# Substitutions in a minibinder against the ribonuclease P protein component

Target, the ribonuclease P protein component: MSSAGLPREARLRRPGEFAALRNSSGRAGGRCFHLRYRDNELGGARLGLAISKRVSKRAVERNRIKRLVRESFRRVRHRLPAIDLMVMAREQAAGVPGPELLGELEALWQKLPTRTTDPAEPLKRSDGPSTIER

Starting minibinder, 73 residues: SVMEETRALLNFIVNNADLKLSKEDKEKIKSLMESTRSFVKQSSLLSEDEKMEILSAIDEIEMFGGVLDDDVQ

This is the structural model for those sequences.
Amino acid sequence: MSSAGLPREARLRRPGEFAALRNSSGRAGGRCFHLRYRDNELGGARLGLAISKRVSKRAVERNRIKRLVRESFRRVRHRLPAIDLMVMAREQAAGVPGPELLGELEALWQKLPTRTTDPAEPLKRSDGPSTIER
Amino acid sequence: SVMEETRALLNFIVNNADLKLSKEDKEKIKSLMESTRSFVKQSSLLSEDEKMEILSAIDEIEMFGGVLDDDVQ
Repeated sequence: MSSAGLPREARLRRPGEFAALRNSSGRAGGRCFHLRYRDNELGGARLGLAISKRVSKRAVERNRIKRLVRESFRRVRHRLPAIDLMVMAREQAAGVPGPELLGELEALWQKLPTRTTDPAEPLKRSDGPSTIER
Repeated sequence: SVMEETRALLNFIVNNADLKLSKEDKEKIKSLMESTRSFVKQSSLLSEDEKMEILSAIDEIEMFGGVLDDDVQ
């Protein structure tokens, strides 16, 4: 799923990457996670993870959280536009049961833009009045 | 407000990450961020939502700024 090689967040040193974070980044958050995202030109959504040792000093716990995030992302990736997602765990994520973490991740994915060419086109009805067009 | 100040700090760190800060400057910033994190966690003046927002901004500085990439993962 993710490009397991080099985490992009570890090398965010290029001026264009910083400008993109300031100007076009979306964000979403909950109790256990927060994320940033930006458009990419690579044809598909990509996932970066940051699970600090401040979340847990136990590598087993950090790996559990990483696995849950990657698995949840894999299920939604096909519905996302070409964006880079940077998911960061909060300290409150440590020890939280998997179903609760997955529930929050599902809610966070719902806040992301959807692919416009997807047959599951926007959820809102188009016949609702728009002040701009009326 | 505390949220405006946090965002200004994030922008400052991100904008200055390209300047190849000295090792000494990076250590000072890292120490300041740890102190700020501790202060925020212990504050009785901040709501839980405000604490979460500030701590999230500090996390973003560490991850996206690159200035602290020698230690924290």

The site centred on target strands bearing Ala50, Met86, Met88 and His34, with Phe18 and Leu21 on an adjoining helix. Around this largely nonpolar patch lay several target arginines, including Arg22, Arg27, Arg36, Arg54 and Arg90. The starting binder engaged it mainly through helix 3.

All structures and binding effects here were computed by a model, and experiments might show otherwise. Each variant was made from, and compared with, the incumbent, meaning the best design up to that point.

## D70F

Binder Asp70, in the C-terminal loop, had no lasting contact with the target. With D70F, predicted association improved, and the variant became the incumbent.

The binder shifted, Phe70 settled against target Ala50, Ile51, Ser52 and Met88, and binder Asp71 gained a backbone hydrogen bond with target Ile51. The ring probably anchored the loop by covering nonpolar surface that a carboxylate suited poorly.

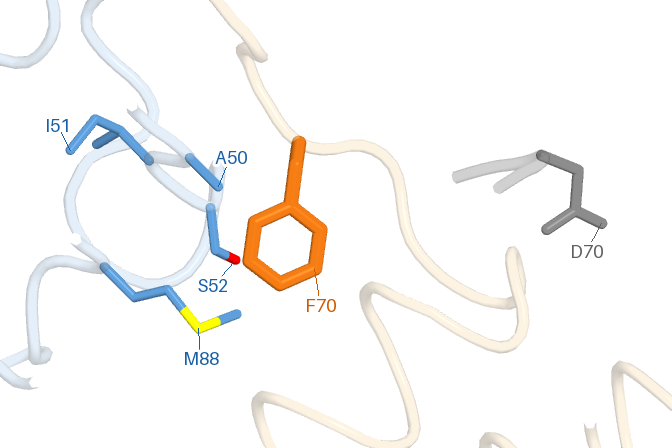
D70F with target Ala50, Ile51, Ser52 and Met88, showing the old side chain in gray, the new in orange and target residues in blue. Dashes in these pictures mark polar contacts in a single prediction; the text counts only contacts that most of the models share.

## N15W and E62D

Binder Asn15 in helix 1 grazed target Arg22, while Glu62 in helix 3 formed a salt bridge with target Arg54. Judged against the incumbent, the double variant's predicted hold was far looser.

No reliable binding arrangement emerged. Tryptophan may have been too bulky, or aspartate too short for the bridge, but the effects could not be separated.

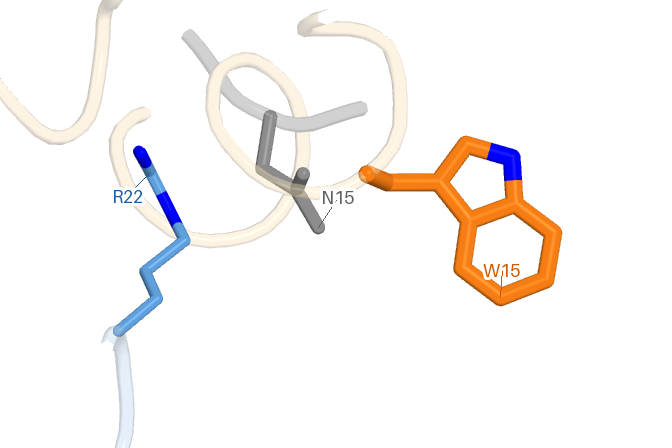
N15W beside target Arg22, overlaid on the earlier design's pose.

## F70L

The binder's Phe70 rested on target Ala50, Ile51, Ser52 and Met88. With F70L, computed affinity diminished versus the incumbent.

Leu70 found no stable contact. Hydrophobicity alone was apparently insufficient, and the patch seemed to need the ring's reach and flat face.

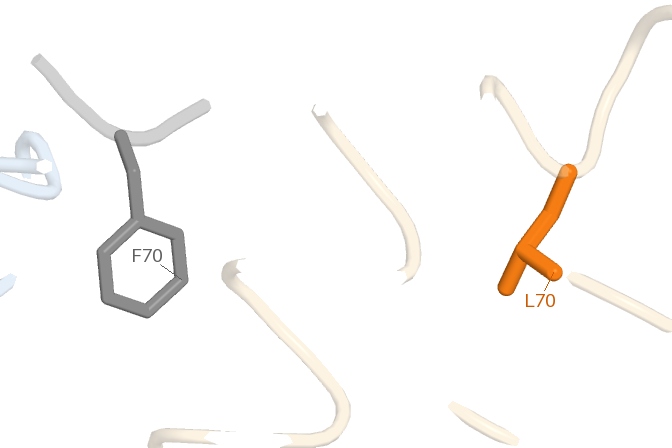
F70L, with no target residue near enough to draw.

## S56D

Binder Ser56 in helix 3 lay against target His34 and hydrogen-bonded to target Arg90. What S56D did, basically, was leave predicted binding as it was, and serine stayed.

Asp56 kept the histidine contact and formed a salt bridge with the arginine, but binder Phe70 lost target Met88. Gains and losses may have cancelled.

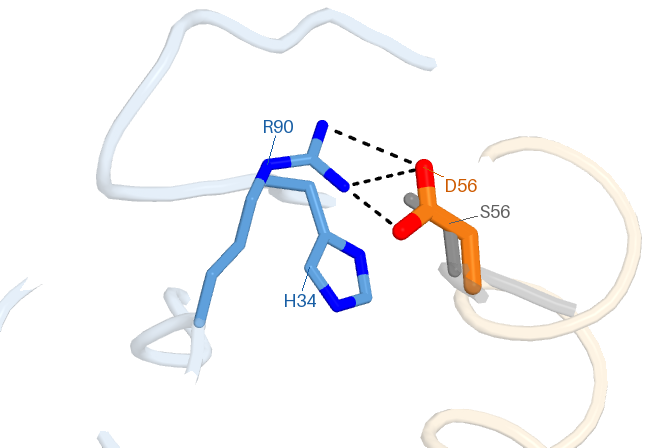
S56D with target His34 and Arg90.

## S56L and F64I

In binder helix 3, Ser56 met target His34 and Arg90, and Phe64 leaned on target Leu21 and Arg22. After S56L and F64I, modelled binding was greatly reduced.

The binder could not be placed with confidence. Removing a hydrogen-bonding hydroxyl, trading a ring for a branched side chain, or both could have been responsible.

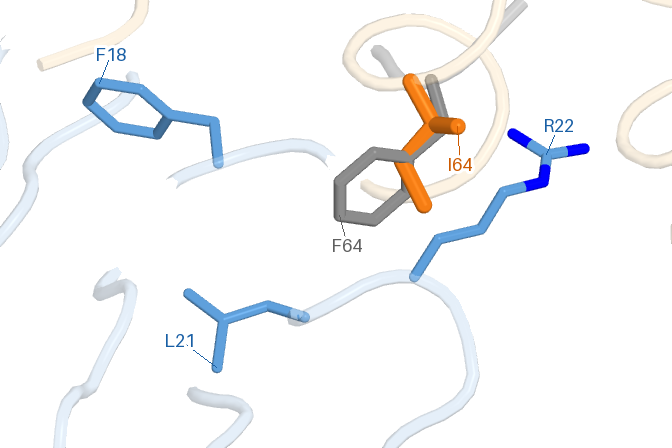
F64I with target Phe18, Leu21 and Arg22, overlaid on the earlier design's pose.

## D59N and F64L

Binder Asp59 in helix 3 hydrogen-bonded to target His34 and touched target Met88, while binder Phe64 met target Leu21 and Arg22. Together, D59N and F64L were expected to lower affinity.

Asn59 only brushed the target, and Leu64 moved to target Phe18 and Ala19. Either the lost hydrogen bond or the altered packing could explain the decline.

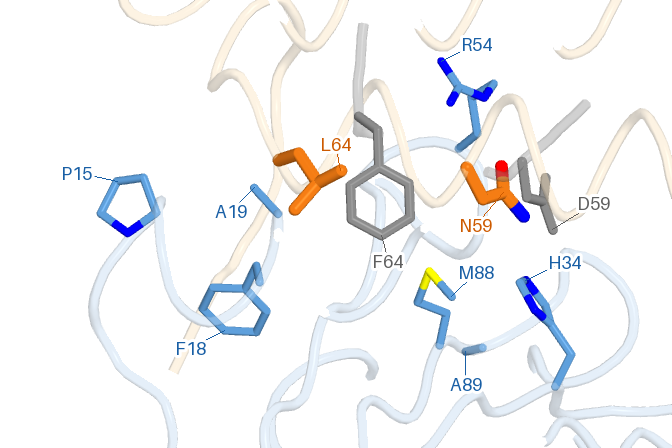
F64L and D59N amid target residues including Phe18, Ala19, His34 and Met88.

## D59H

This substitution changed only binder Asp59, the partner of target His34 and Met88. With D59H, predicted association deteriorated.

His59 still touched both, but the hydrogen bond disappeared and the binder shifted, with its Phe64 losing target Arg22 and its Phe70 losing target Met88. The position seemed to prefer a small, charged hydrogen-bond acceptor.

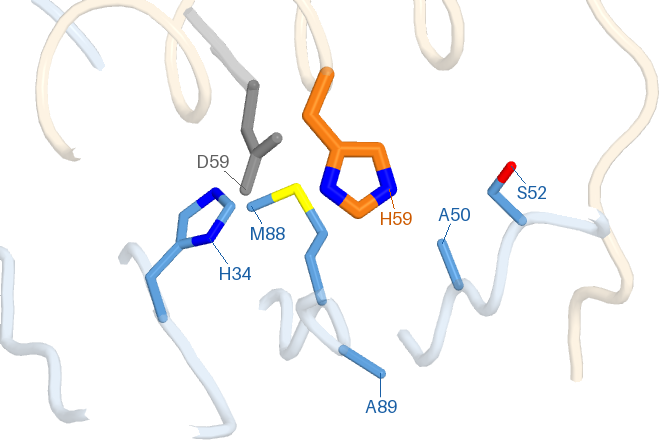
D59H with target His34, Ala50, Ser52, Met88 and Ala89.

## D71Y

Binder Asp71, in the terminal loop, paired backbones with target Ile51, touched target Lys66 and formed a salt bridge with target Arg62. Against the incumbent, the D71Y variant's modelled hold was looser.

Tyr71 made no persistent contact, the binder moved, and its Phe70 left target Ile51 and Ser52. The negative charge had probably held the loop against these basic residues.

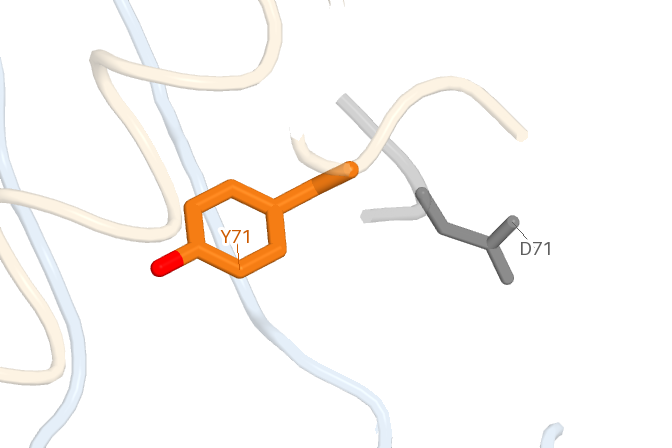
D71Y, with no target residue within drawing range.

## R37Q

Binder Arg37 in helix 2 formed a salt bridge with target Glu91 while pressing against the like-charged target Arg54. Under R37Q, predicted affinity fell below the incumbent's.

The variant's placement was uncertain, so no new contacts could be assigned. In this background, losing the bridge may have outweighed any relief from repulsion.

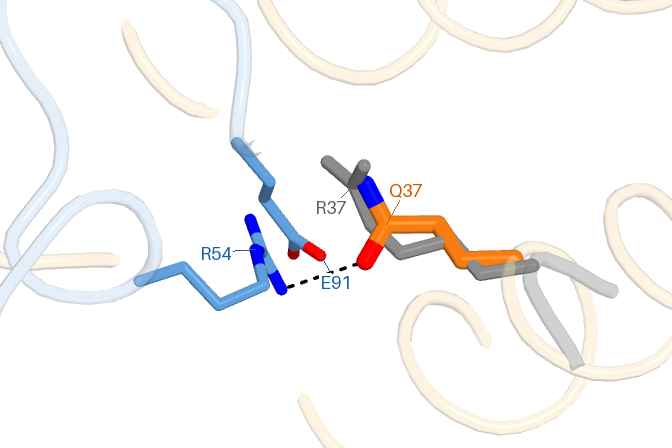
R37Q with target Arg54 and Glu91.

## N15K

Binder Asn15 made only glancing contact with target Arg22. In essence, N15K left computed binding where it was, and it was not adopted.

Lys15 made a backbone hydrogen bond with that arginine, a gain perhaps offset by bringing positive charges together.

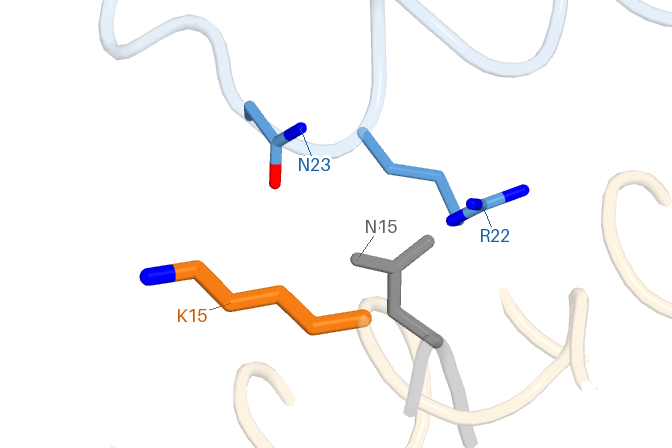
N15K with target Arg22 and Asn23.

## D69S

Asp69 in the binder's terminal loop skimmed target Ser52 and Lys53. After D69S, predicted binding appeared unchanged, and the incumbent stood.

Ser69 had no consistent partner, suggesting that this position contributed little compared with the two that followed it.

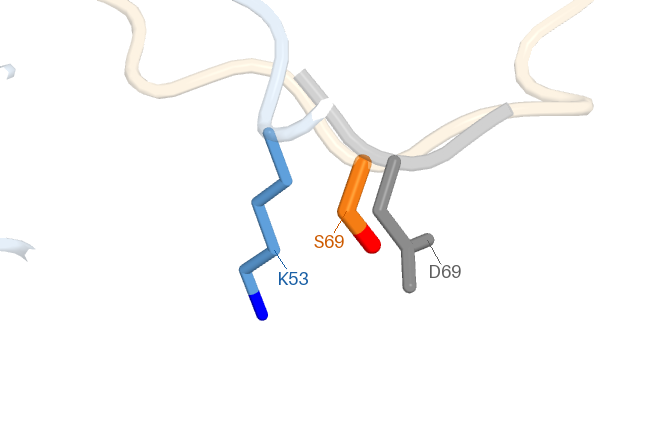
D69S near target Lys53.

## A57M

Binder Ala57 in helix 3 had no regular contact with the target. A57M was expected to raise affinity greatly, and it joined D70F in the incumbent.

Met57 also stayed clear of the target, although binder Val72 now reached target Ala50. The contacts did not account for so large a gain. Better packing within the binder was one possibility.

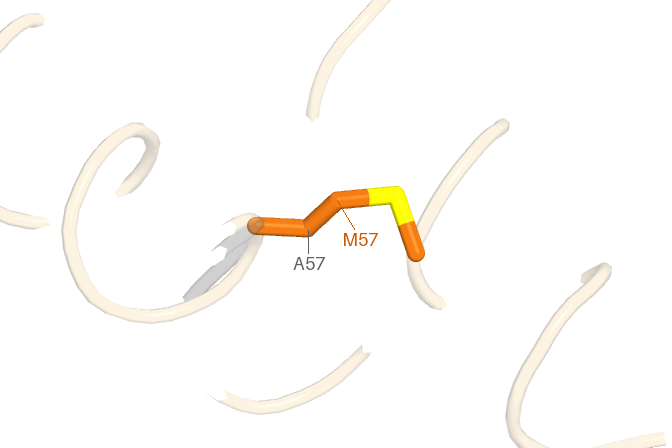
A57M, with no target residue close enough to show.

## S56D in the Met57 background

Binder Ser56 still touched target His34 and hydrogen-bonded to target Arg90. With S56D this time, modelled association weakened.

Asp56 again formed the salt bridge, but binder Asp59 and Phe70 lost target Met88, and binder Val72 lost target Ala50. The newer incumbent may simply have had more packing to lose.

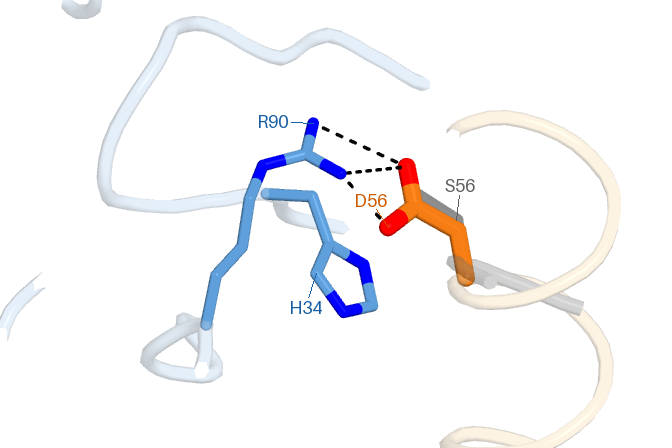
S56D beside target His34 and Arg90.

## V72N

Val72 in the binder's terminal loop sat against target Ala50. Compared with the incumbent, the V72N variant's predicted grip was far looser.

Asn72 merely grazed target Lys66. Despite some new contacts elsewhere, binder Asp59 and Phe70 left target Met88, and binder Arg37 lost its bridge to target Glu91. A polar amide probably suited the nonpolar patch poorly, unsettling the wider interface.

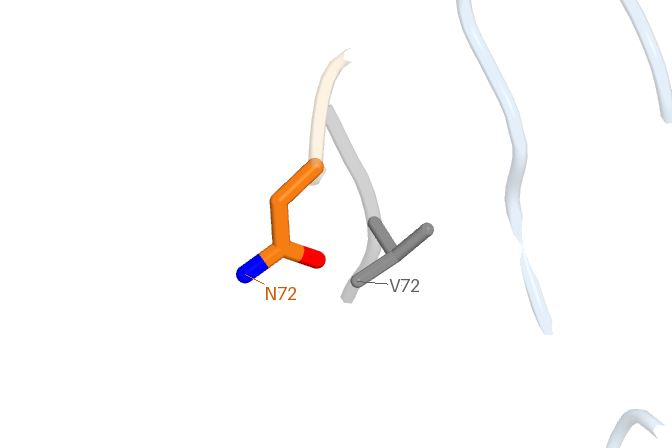
V72N, with no target residue near enough to include.

## A17P and E60L

Binder Ala17, in the loop after helix 1, lightly touched target Arg22, and Glu60 in helix 3 formed a salt bridge with target Arg36. With A17P and E60L, computed affinity improved over the incumbent, and both were carried forward.

Pro17 nestled against target Arg22, Leu60 lay along target Arg36 without the bridge, and binder Met63 gained target Met86. A stiffer loop or added nonpolar contact may have helped, but neither substitution was tested alone.

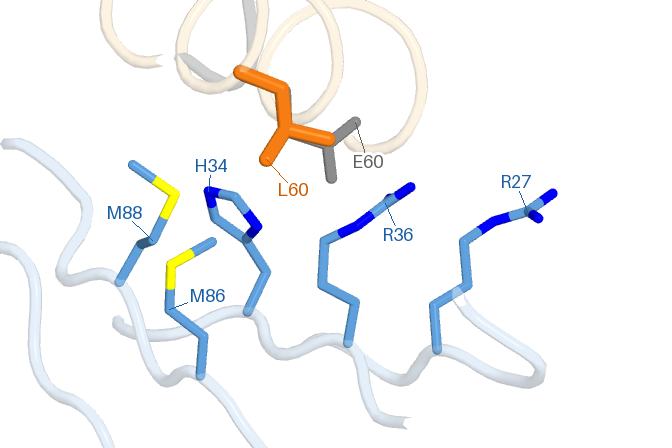
E60L with target Arg27, His34, Arg36, Met86 and Met88.

## L60E and M63F

In binder helix 3, Leu60 touched target Arg36, and Met63 covered target Phe18, Ala50, Met86 and Met88. What L60E and M63F did together was boost predicted binding, giving a new incumbent that retained Pro17.

The restored Glu60 formed salt bridges with target Arg27 and Arg36, Phe63 kept methionine's partners, and binder Phe64 gained target Arg36. The charge pairing, a rigid ring on the nonpolar patch, or both plausibly contributed.

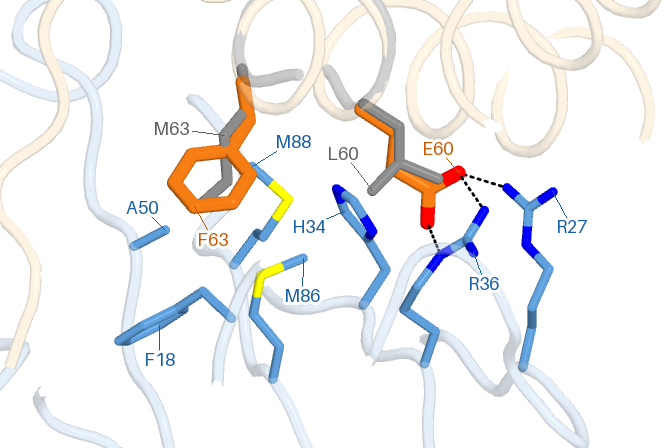
M63F and L60E with target Phe18, Arg27, His34, Arg36, Ala50, Met86 and Met88.

## R37Q in the Phe63 background

Binder Arg37 still bridged to target Glu91 alongside target Arg54. After R37Q, modelled binding appeared unchanged this time, and arginine was kept.

Gln37 gave up the bridge but hydrogen-bonded to target Arg54. An interface better anchored elsewhere may have tolerated a substitution that the earlier design could not.

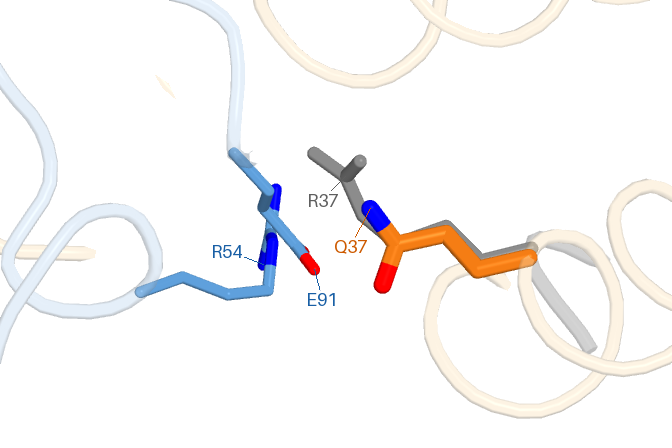
R37Q beside target Arg54 and Glu91.

## N16D

Binder Asn16, in the loop after helix 1, scarcely reached target Arg22. N16D was expected to leave affinity intact and was not taken forward.

Asp16 remained just as peripheral, and binder Pro17 lost its contact with the arginine. The added charge was probably too poorly placed to form a salt bridge.

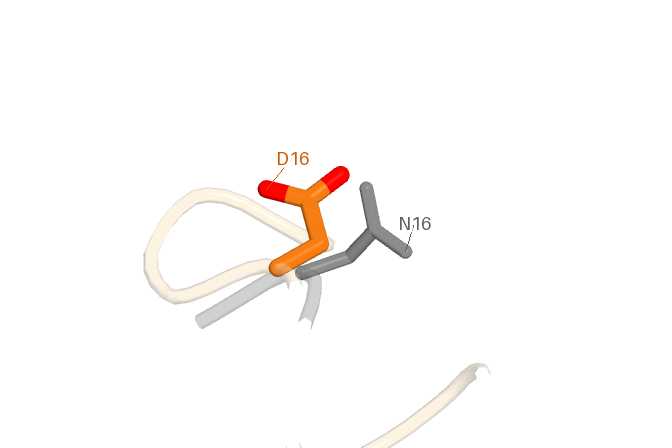
N16D, with no target residue close enough to draw.

## V14L and D59L

Binder Val14 in helix 1 rested on target Arg22, while binder Asp59 hydrogen-bonded to target His34 and touched target Met88. With V14L and D59L, predicted association deteriorated sharply.

Leu14 made a backbone hydrogen bond to target Arg22, but binder Ile13 and Phe64 lost theirs. Leu59 kept only target Met88, and binder Glu60 exchanged target Arg27 for target His34. Losing the aspartate's hydrogen bond fitted the other results at position 59, though V14L may have shared the blame.

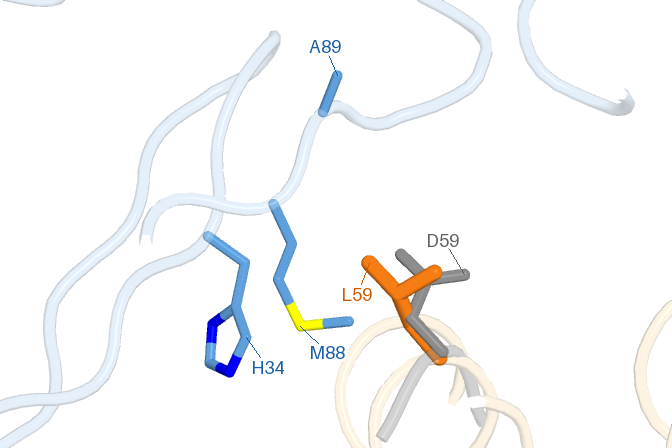
D59L with target His34, Met88 and Ala89.

## The final design

The best design came from the L60E and M63F variant. It differed from the start by A17P, A57M, M63F and D70F, and was predicted to bind far better, with a confidently modelled interface.

Final sequence: SVMEETRALLNFIVNNPDLKLSKEDKEKIKSLMESTRSFVKQSSLLSEDEKMEILSMIDEIEFFGGVLDFDVQ

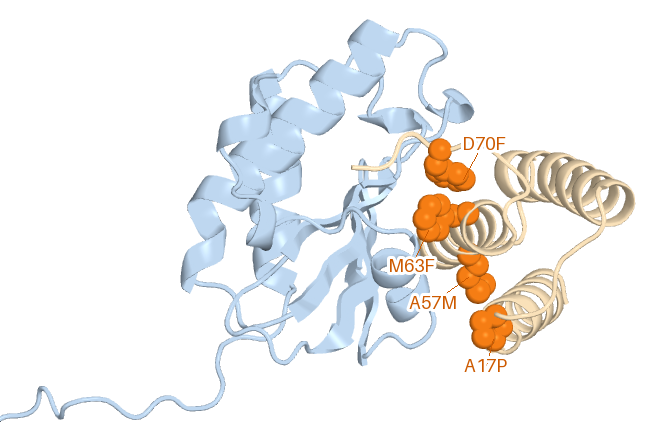
The final complex, with the target in pale blue, the binder in pale orange and side chains differing from the start as orange spheres.

## What this target wants from a binder

The predictions favored nonpolar cover over target Phe18, Ala50, Met86 and Met88. In the binder's terminal loop, that meant phenylalanine rather than leucine at 70 and valine rather than asparagine at 72. Helix 3 supplied Phe63 and Phe64, although these positions were changed only alongside others. Binder Met57 was strongly favored despite making no steady contact.

Around that core, the predictions favored well-placed polar groups. The clearest were binder Asp59, hydrogen-bonded to target His34, and binder Asp71, paired with target Arg62. The best design also kept a small hydroxyl at 56 for target Arg90, glutamate at 60 for target Arg27 and Arg36, and glutamate at 62 for target Arg54. Its Pro17 lay against target Arg22, while the value of its Arg37 depended on the background.

The changes to avoid, by these predictions, were replacing binder Asp59 or Asp71, shrinking the interface rings and making position 72 polar. Although the site was rich in arginine, extra negative charge at binder position 16 or 56 brought no predicted gain.